Client: The target is the inner membrane protein YeaI from Clostridium scindens, possibly one domain of it, and the starting binder is a nanobody. Residues are numbered sequentially along each chain.

Target: MAYKDLLTGLSTRNELEDFMSSHLKNGYSGMLLEIDIHDFRGINLKYGYQMGDRLLKRVAQIAEKMAEGCGVAARIGLDIFAIFFTEEAKREQVYQDYNNKARN

Starting nanobody: DVQLQESGGGLVQAGGSLRLSCAASGSISSMYAVGWWRQAPGKEREFVARINNAGDPRLADSVKGRFTISIDSAENTLALQMNRLKPEDTAVYYCFALKYVTYWGQGTQVTVSS

Computed backbone of the complex, before any changes:
């Protein structure tokens, strides 16, 4: 059973951390991008919590698009998002390179 | 390691339907996400659909209302039901599974004739 952030539908901090730990323990490298919303408290104070929630949902949509098929997007704090980009298991198959060299 | 094998591709007339299947060597329920990408000749790969580990489907805007993604837990297969096919849907369709890395199948050709 996977827990998702109720507002955005993204993975939680714990789910992201579990995924990254498993990825790295299996010998793969990755890249972590952190996205912070500048002055999110000020946005809530000036425009209200409904507008703040709409902004969070919009940022989440962007993060999820960036991660589709190549990583995990998560909301890890109030106004903090993360994307962990993974290596593909079948990238750089030695079989393809070997076949090309064998023909020469 | 997760091995994926697509099936169900072929030639179909515009307006027709196809059902793609993807068999996995590992339990699909253990994957963070499973889904489909496609690549038409001369174009970059395009996201089609996925189901995450909470069972939530997401489909690309270009296929919403026409395609349905599902998992058959008993058969341990991922399916893509493709209805009202258009020539623009012509592509090689790749199954993917995200566990700790992304695994890809070899692809199955779908050709939609006008």

The complexes are computer models, and every binding effect discussed here is a prediction scored on those modelled interfaces, not a measurement.

Take tyrosine 32 to threonine, in the nanobody's first binding loop, CDR1. Is this variant predicted to be worse at binding the target than the working design, which for now is the starting nanobody?

Consultant: Yes, it is predicted to be worse. In the starting model, Tyr32 hydrogen-bonds to the target's Ser11 and lies against Glu15, Phe19 and Val72. The model gives no reliable placement for Thr32, so its contacts can't be read. A likely reason is that threonine is small and has no aromatic ring to cover Phe19 and Val72. The working design keeps Tyr32.

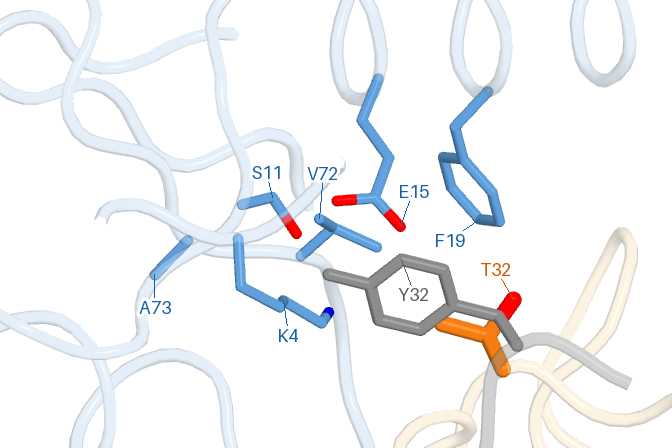
Tyrosine 32 to threonine, with the old side chain in gray, the new one in orange, and the target's Lys4, Ser11, Glu15, Phe19, Val72 and Ala73 in blue. The close-ups each come from a single predicted structure, whose polar contacts are dashed; the text goes by what most predictions agree on, which may be fewer bonds.

Client: Next is threonine 102 to tyrosine, in the third loop, CDR3. True or false: the variant is predicted to bind the target less tightly than the working design does.

Consultant: False; it is predicted to bind far more tightly. Thr102's side chain hydrogen-bonds to the backbone of the target's Gly69, and its own backbone pairs with that of Ala89. Tyr102's side chain reaches the backbone of both Gly69 and Gly71 and also covers Gly69 and Cys70. Elsewhere, the nanobody's Arg45 loses a salt bridge with Glu88, and Trp104 loses its contact with the same residue. The gain probably comes from a large aromatic side chain that can also hydrogen-bond. Tyr102 joins the working design.

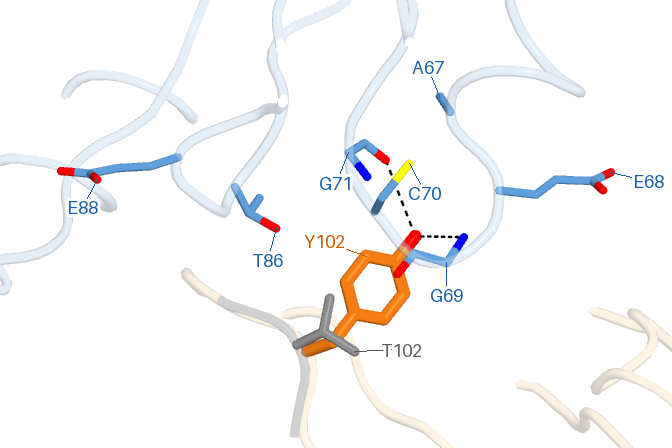
Threonine 102 to tyrosine, with the target's Ala67, Glu68, Gly69, Cys70, Gly71, Thr86 and Glu88.

Client: Now aspartate 56 to arginine, in the second loop, CDR2. Is it worth synthesizing if my goal is a design predicted to bind more tightly?

Consultant: Probably not; predicted binding looks unchanged. Asp56 makes only a slight contact with the target's Lys4, and Arg56 settles on nothing lasting. Tyr102 also loses its hydrogen bond to the backbone of Gly71. The plain inference is that a side chain with so little contact can change, even in charge, at little cost. Asp56 stays in the working design.

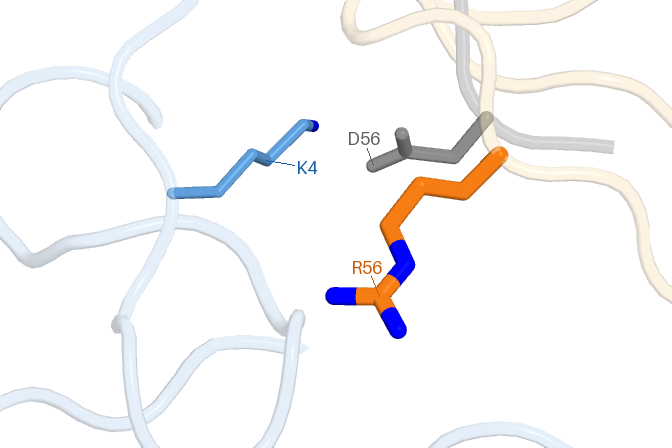
Aspartate 56 to arginine, with the target's Lys4.

Client: Two mutations together: tyrosine 32 to histidine in CDR1 and valine 101 to threonine in CDR3. Choose one label: beneficial, detrimental or neutral.

Consultant: Beneficial, by prediction. Tyr32 rests on the target's Phe19 and Val72 in the working design; His32 rests on Phe19 and Glu15. Residue 101 touches Tyr28 both before and after, while Tyr100 gives up a contact with His23. Histidine still offers Phe19 an aromatic ring, which may be why it avoids threonine's fate at position 32. The mutations came together, so neither can claim the gain. Both His32 and Thr101 are carried forward.

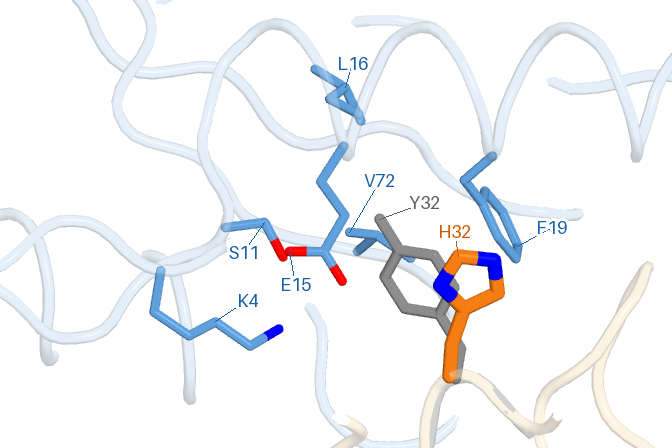
Tyrosine 32 to histidine, with the target's Lys4, Ser11, Glu15, Leu16, Phe19 and Val72.

Client: Asparagine 52 to aspartate, in CDR2. Gain, loss or no change?

Consultant: No change is predicted. Asn52 sits against the target's Lys4, and Asp52 touches the same lysine only lightly. Elsewhere, the nanobody's Asp1 picks up a hydrogen bond to Tyr28. A negative charge near a lysine might be expected to help, but the model shows no salt bridge between them. Asn52 stays.

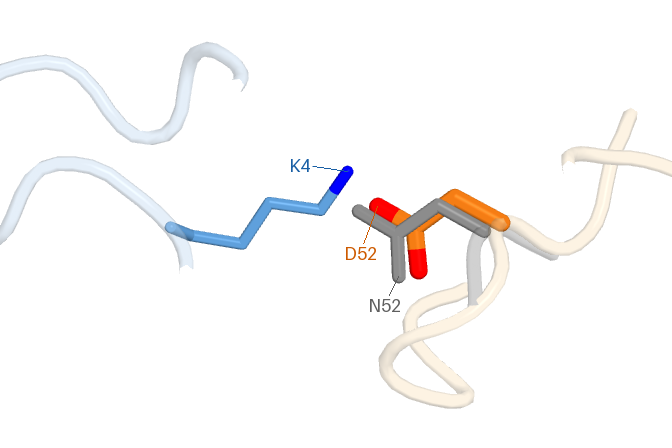
Asparagine 52 to aspartate, with the target's Lys4.

Client: Another pair, both in CDR3: threonine 101 to valine and tyrosine 102 to threonine. Is this variant predicted to be worse at binding the target than the working design?

Consultant: Yes, far worse, according to the prediction. Val101 actually touches more than Thr101 did, adding His23 and Ala89 to Tyr28. Thr102 hydrogen-bonds to Thr86 and the backbone of Gly69, and its backbone pairs with Ala89, but it loses Tyr102's cover over Gly69 and Cys70. Phe96 and Tyr100 gain contacts with Gly69 and Ser22, respectively, while Arg58 loses its salt bridge with Glu64. Losing the large ring at 102 is a plausible cause, though the pair doesn't separate the two positions. The working design is unchanged.

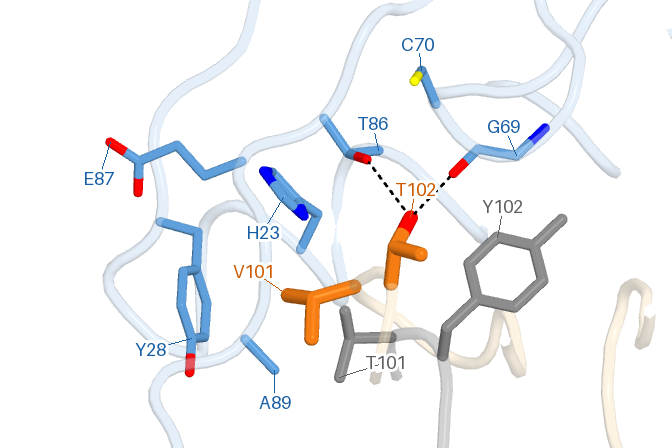
Threonine 101 to valine and tyrosine 102 to threonine, with the target's His23, Tyr28, Gly69, Cys70, Thr86, Glu87 and Ala89.

Client: Arginine 58 to aspartate, in CDR2. True or false: the variant is predicted to bind the target less tightly than the working design does.

Consultant: True; it is predicted to bind far less tightly. Arg58 forms salt bridges with two target acids, Glu64 and Glu68. Asp58 has no placement the model can vouch for, but the charge argument is simple: a negative side chain would likely be repelled where a positive one was held. Arg58 stays.

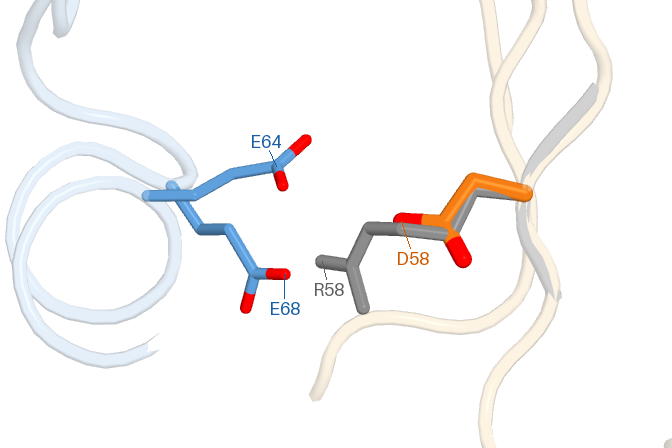
Arginine 58 to aspartate, laid onto the earlier design's pose, with the target's Glu64 and Glu68.

Client: The same position, but arginine 58 to glycine. Is it worth synthesizing if I want stronger predicted binding?

Consultant: No, it is predicted to bind less well. Gly58 has no side chain to replace the salt bridges with Glu64 and Glu68, and it makes no lasting contact. Nearby, Asn53 also loses its hydrogen bond to Glu15. The predicted drop is plain but smaller than aspartate's, which fits the idea that losing the positive charge hurts and reversing it hurts more. Arg58 remains.

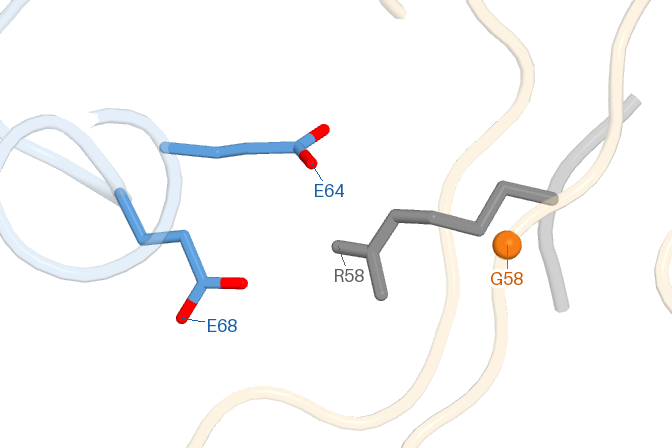
Arginine 58 to glycine, with the target's Glu64 and Glu68.

Client: Back to CDR3 for threonine 101 to alanine with tyrosine 102 to threonine. Beneficial, detrimental or neutral?

Consultant: Detrimental, and the predicted loss is large. Ala101 still touches Tyr28. Thr102 keeps some contact with Gly69, including a hydrogen bond to its backbone, and gains one to Thr86, but it no longer covers Cys70 or reaches the backbone of Gly71. New contacts from Phe96 to Gly69 and from Leu98 to Gly71 don't rescue it. The smaller side chain at 102 is again a reasonable suspect, but position 101 changed too. Thr101 and Tyr102 stay.

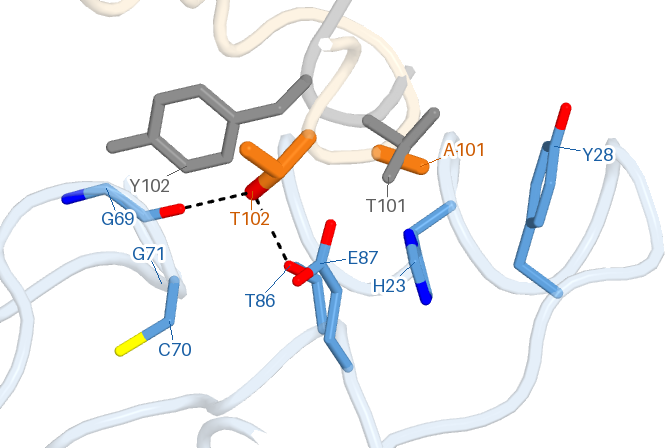
Threonine 101 to alanine and tyrosine 102 to threonine, with the target's His23, Tyr28, Gly69, Cys70, Gly71, Thr86 and Glu87.

Client: Asparagine 52 to tryptophan, in CDR2. Gain, loss or no change?

Consultant: A loss, by prediction. Trp52 still rests on Lys4, as Asn52 did, and Arg58 adds a contact with Glu64. The neighbors pay for it: Asn53 loses its hydrogen bonds to Lys4 and Glu15, and Ala54 loses its contact with Lys4. Tryptophan's bulk probably crowds out those smaller contacts. Asn52 stays.

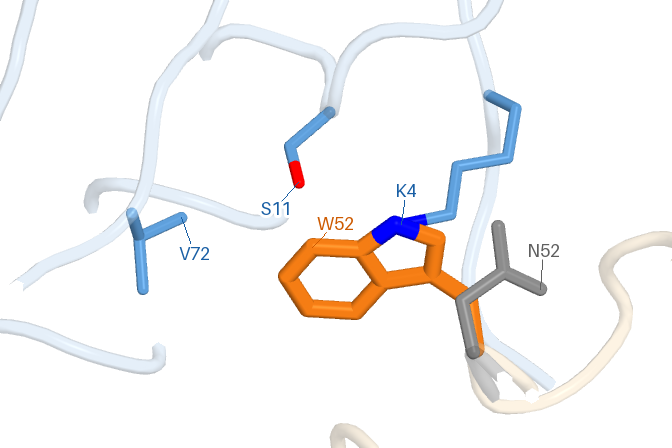
Asparagine 52 to tryptophan, with the target's Lys4, Ser11 and Val72.

Client: One residue along, asparagine 53 to aspartate. Is this variant predicted to be worse at binding the target than the working design?

Consultant: No, the two are predicted to be equivalent. Asn53 hydrogen-bonds to both Lys4 and Glu15. Asp53 forms a salt bridge with Lys4 and touches Ala2, but its negative charge now sits close to that of Glu15. Attraction to one neighbor and repulsion from the other may roughly cancel. Asn53 is kept.

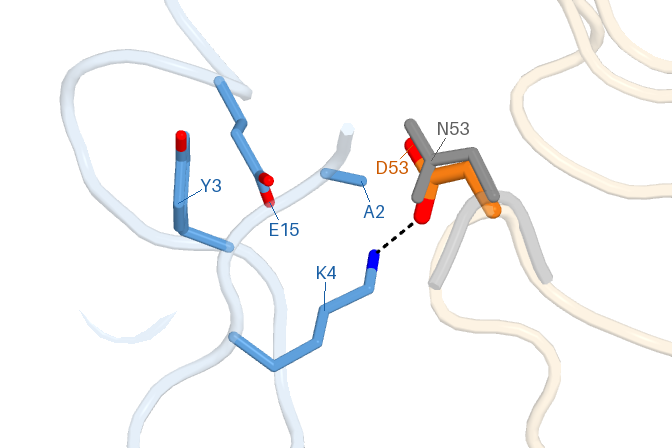
Asparagine 53 to aspartate, with the target's Ala2, Tyr3, Lys4 and Glu15.

Client: Lysine 99 to proline, in CDR3. True or false: the variant is predicted to bind the target less tightly than the working design does.

Consultant: False; it is predicted to bind more tightly. The site itself says little about why, since both Lys99 and Pro99 just graze the target's Phe19. Elsewhere, Arg58 gains a contact with Glu68 and Tyr100 gains one with Ser22. Proline does restrict the backbone, which could steady the loop, but these contacts can't confirm that. Pro99 joins the working design.

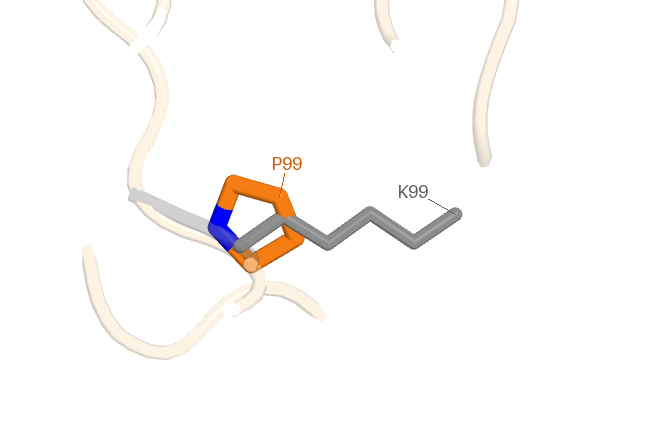
Lysine 99 to proline, where no target residue is close enough to be drawn.

Client: Proline 99 to lysine, together with threonine 101 to proline. Is it worth synthesizing if my goal is a design predicted to bind more tightly?

Consultant: No, it is predicted to bind far less well. Neither new side chain has a dependable position in the model, so the contacts offer no explanation. Pro99 and Thr101 had been touching Phe19 lightly and resting on Tyr28, respectively. Going back to Lys99 undoes a change predicted to help, so it may account for part of the loss, but nothing isolates proline at 101. The working design keeps Pro99 and Thr101.

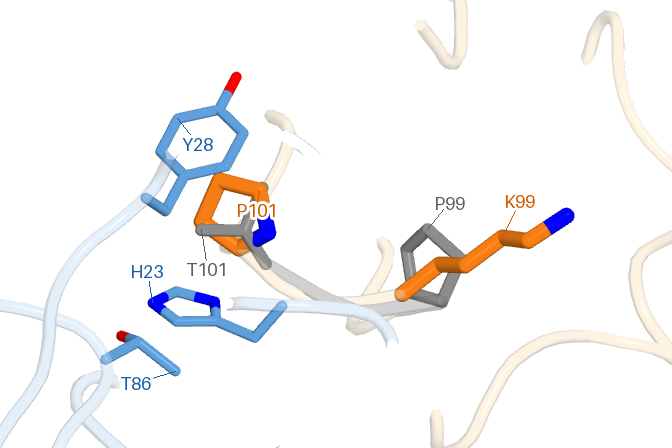
Proline 99 to lysine and threonine 101 to proline, laid onto the earlier design's pose, with the target's His23, Tyr28 and Thr86.

Client: Two CDR2 mutations at once: asparagine 52 to aspartate and aspartate 56 to arginine. Beneficial, detrimental or neutral?

Consultant: Detrimental, with a large predicted loss, even though Arg56 looks busy. It forms a salt bridge with Glu64, contacts Gly9, and hydrogen-bonds to the backbone of Thr8 and Gly9. Asp52 only grazes Lys4. Meanwhile Arg50 gives up its own salt bridge with Glu64, and Trp37 and Asn53 lose contacts with Glu68 and Ala2, respectively. One inference is that the new arginine competes with Arg50 for the same acid. The pair alone can't say which mutation does the harm. Asn52 and Asp56 stay.

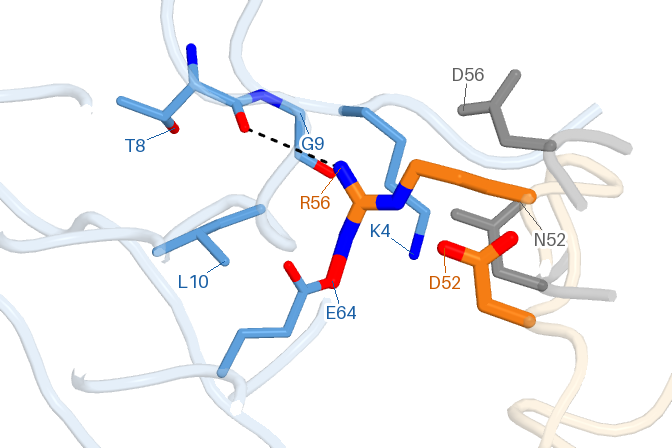
Asparagine 52 to aspartate and aspartate 56 to arginine, with the target's Lys4, Thr8, Gly9, Leu10 and Glu64.

Client: Then asparagine 52 to aspartate by itself, in the working design that now carries Pro99. Gain, loss or no change?

Consultant: A loss, and a large one by prediction. Asn52 lightly touches Lys4 and Gly9; Asp52 keeps only the touch on Lys4, and Arg58 loses its contact with Glu68 while keeping its salt bridges. Such small shifts don't explain so large a drop, or why the same mutation looked neutral before Pro99 came in. It does show that Asp52 alone is enough for a large predicted loss in this background. Asn52 stays.

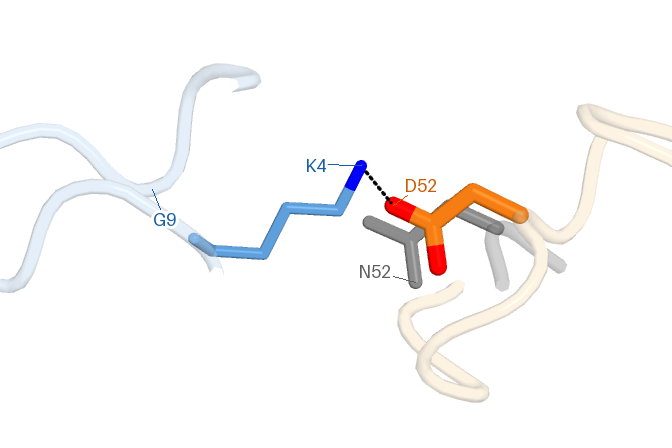
Asparagine 52 to aspartate in the design carrying Pro99, with the target's Lys4 and Gly9.

Client: Tyrosine 102 to threonine, this time with Thr101 left alone. Is this variant predicted to be worse at binding the target than the working design?

Consultant: Yes, it is predicted to be worse. Tyr102 covers Gly69 and Cys70 and hydrogen-bonds to the backbone of both. Thr102 keeps none of that and gains a hydrogen bond to Thr86, while Phe96 touches Gly69 and Thr101 hydrogen-bonds to His23. With position 102 isolated, the likely reading is that threonine is too small to replace tyrosine's broad contact. Tyr102 stays.

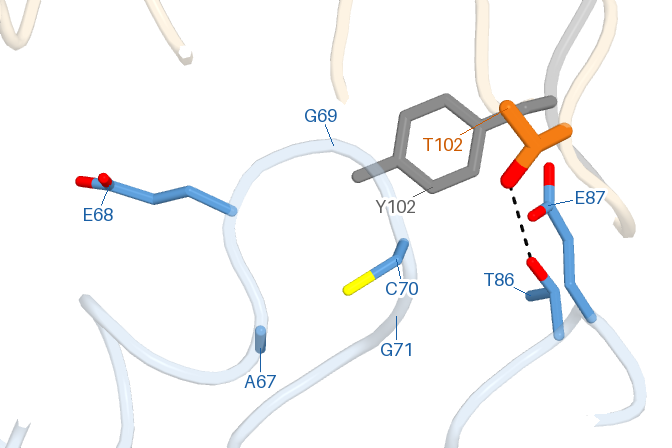
Tyrosine 102 to threonine, with the target's Ala67, Glu68, Gly69, Cys70, Gly71, Thr86 and Glu87.

Client: Which design stands at the end?

Consultant: The one carrying His32, Pro99, Thr101 and Tyr102. It is predicted to bind far more tightly than the starting nanobody, though the modelled interface earns only moderate confidence.

Final nanobody: DVQLQESGGGLVQAGGSLRLSCAASGSISSMHAVGWWRQAPGKEREFVARINNAGDPRLADSVKGRFTISIDSAENTLALQMNRLKPEDTAVYYCFALPYTYYWGQGTQVTVSS

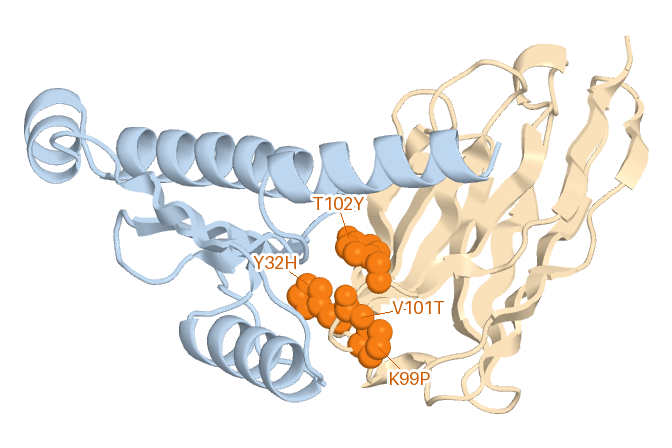
The whole final complex, with the target in pale blue, the nanobody in pale orange, and the side chains that differ from the start as orange spheres.

Client: So what does this target want from a binder?

Consultant: The predictions favor a large aromatic side chain with a polar group at 102, lying over Gly69 and Cys70. Tyrosine beats threonine there in a direct swap each way. At 58 they favor a positive charge facing Glu64 and Glu68: glycine is worse and aspartate far worse. Position 32 seems to want an aromatic ring against Phe19. Threonine fares worse there, while histidine arrived alongside Thr101, so its own share is unknown.

Proline is favored over lysine at 99, for reasons the contacts don't show. At 101, threonine is the safe choice, but valine, alanine and proline were tried against it only alongside other changes, so none is ruled out on its own. In CDR2, keep asparagine at 52: tryptophan is predicted to hurt, and aspartate goes from neutral to very costly once Pro99 is present. Position 53 accepts asparagine or aspartate about equally, and 56 tolerated arginine when tested alone, before Pro99.

Arg50, Leu98 and Tyr100 also touch the target in the final model. Arg50 bonds to Glu64, Leu98 rests on Phe19, and Tyr100 lies against Ser22, Asn26 and Tyr28. They were never varied, so their importance is only presumed. Above all, the predictions favor avoiding negative charge facing Glu64 and Glu68, a small side chain at 102, and bulk at 52.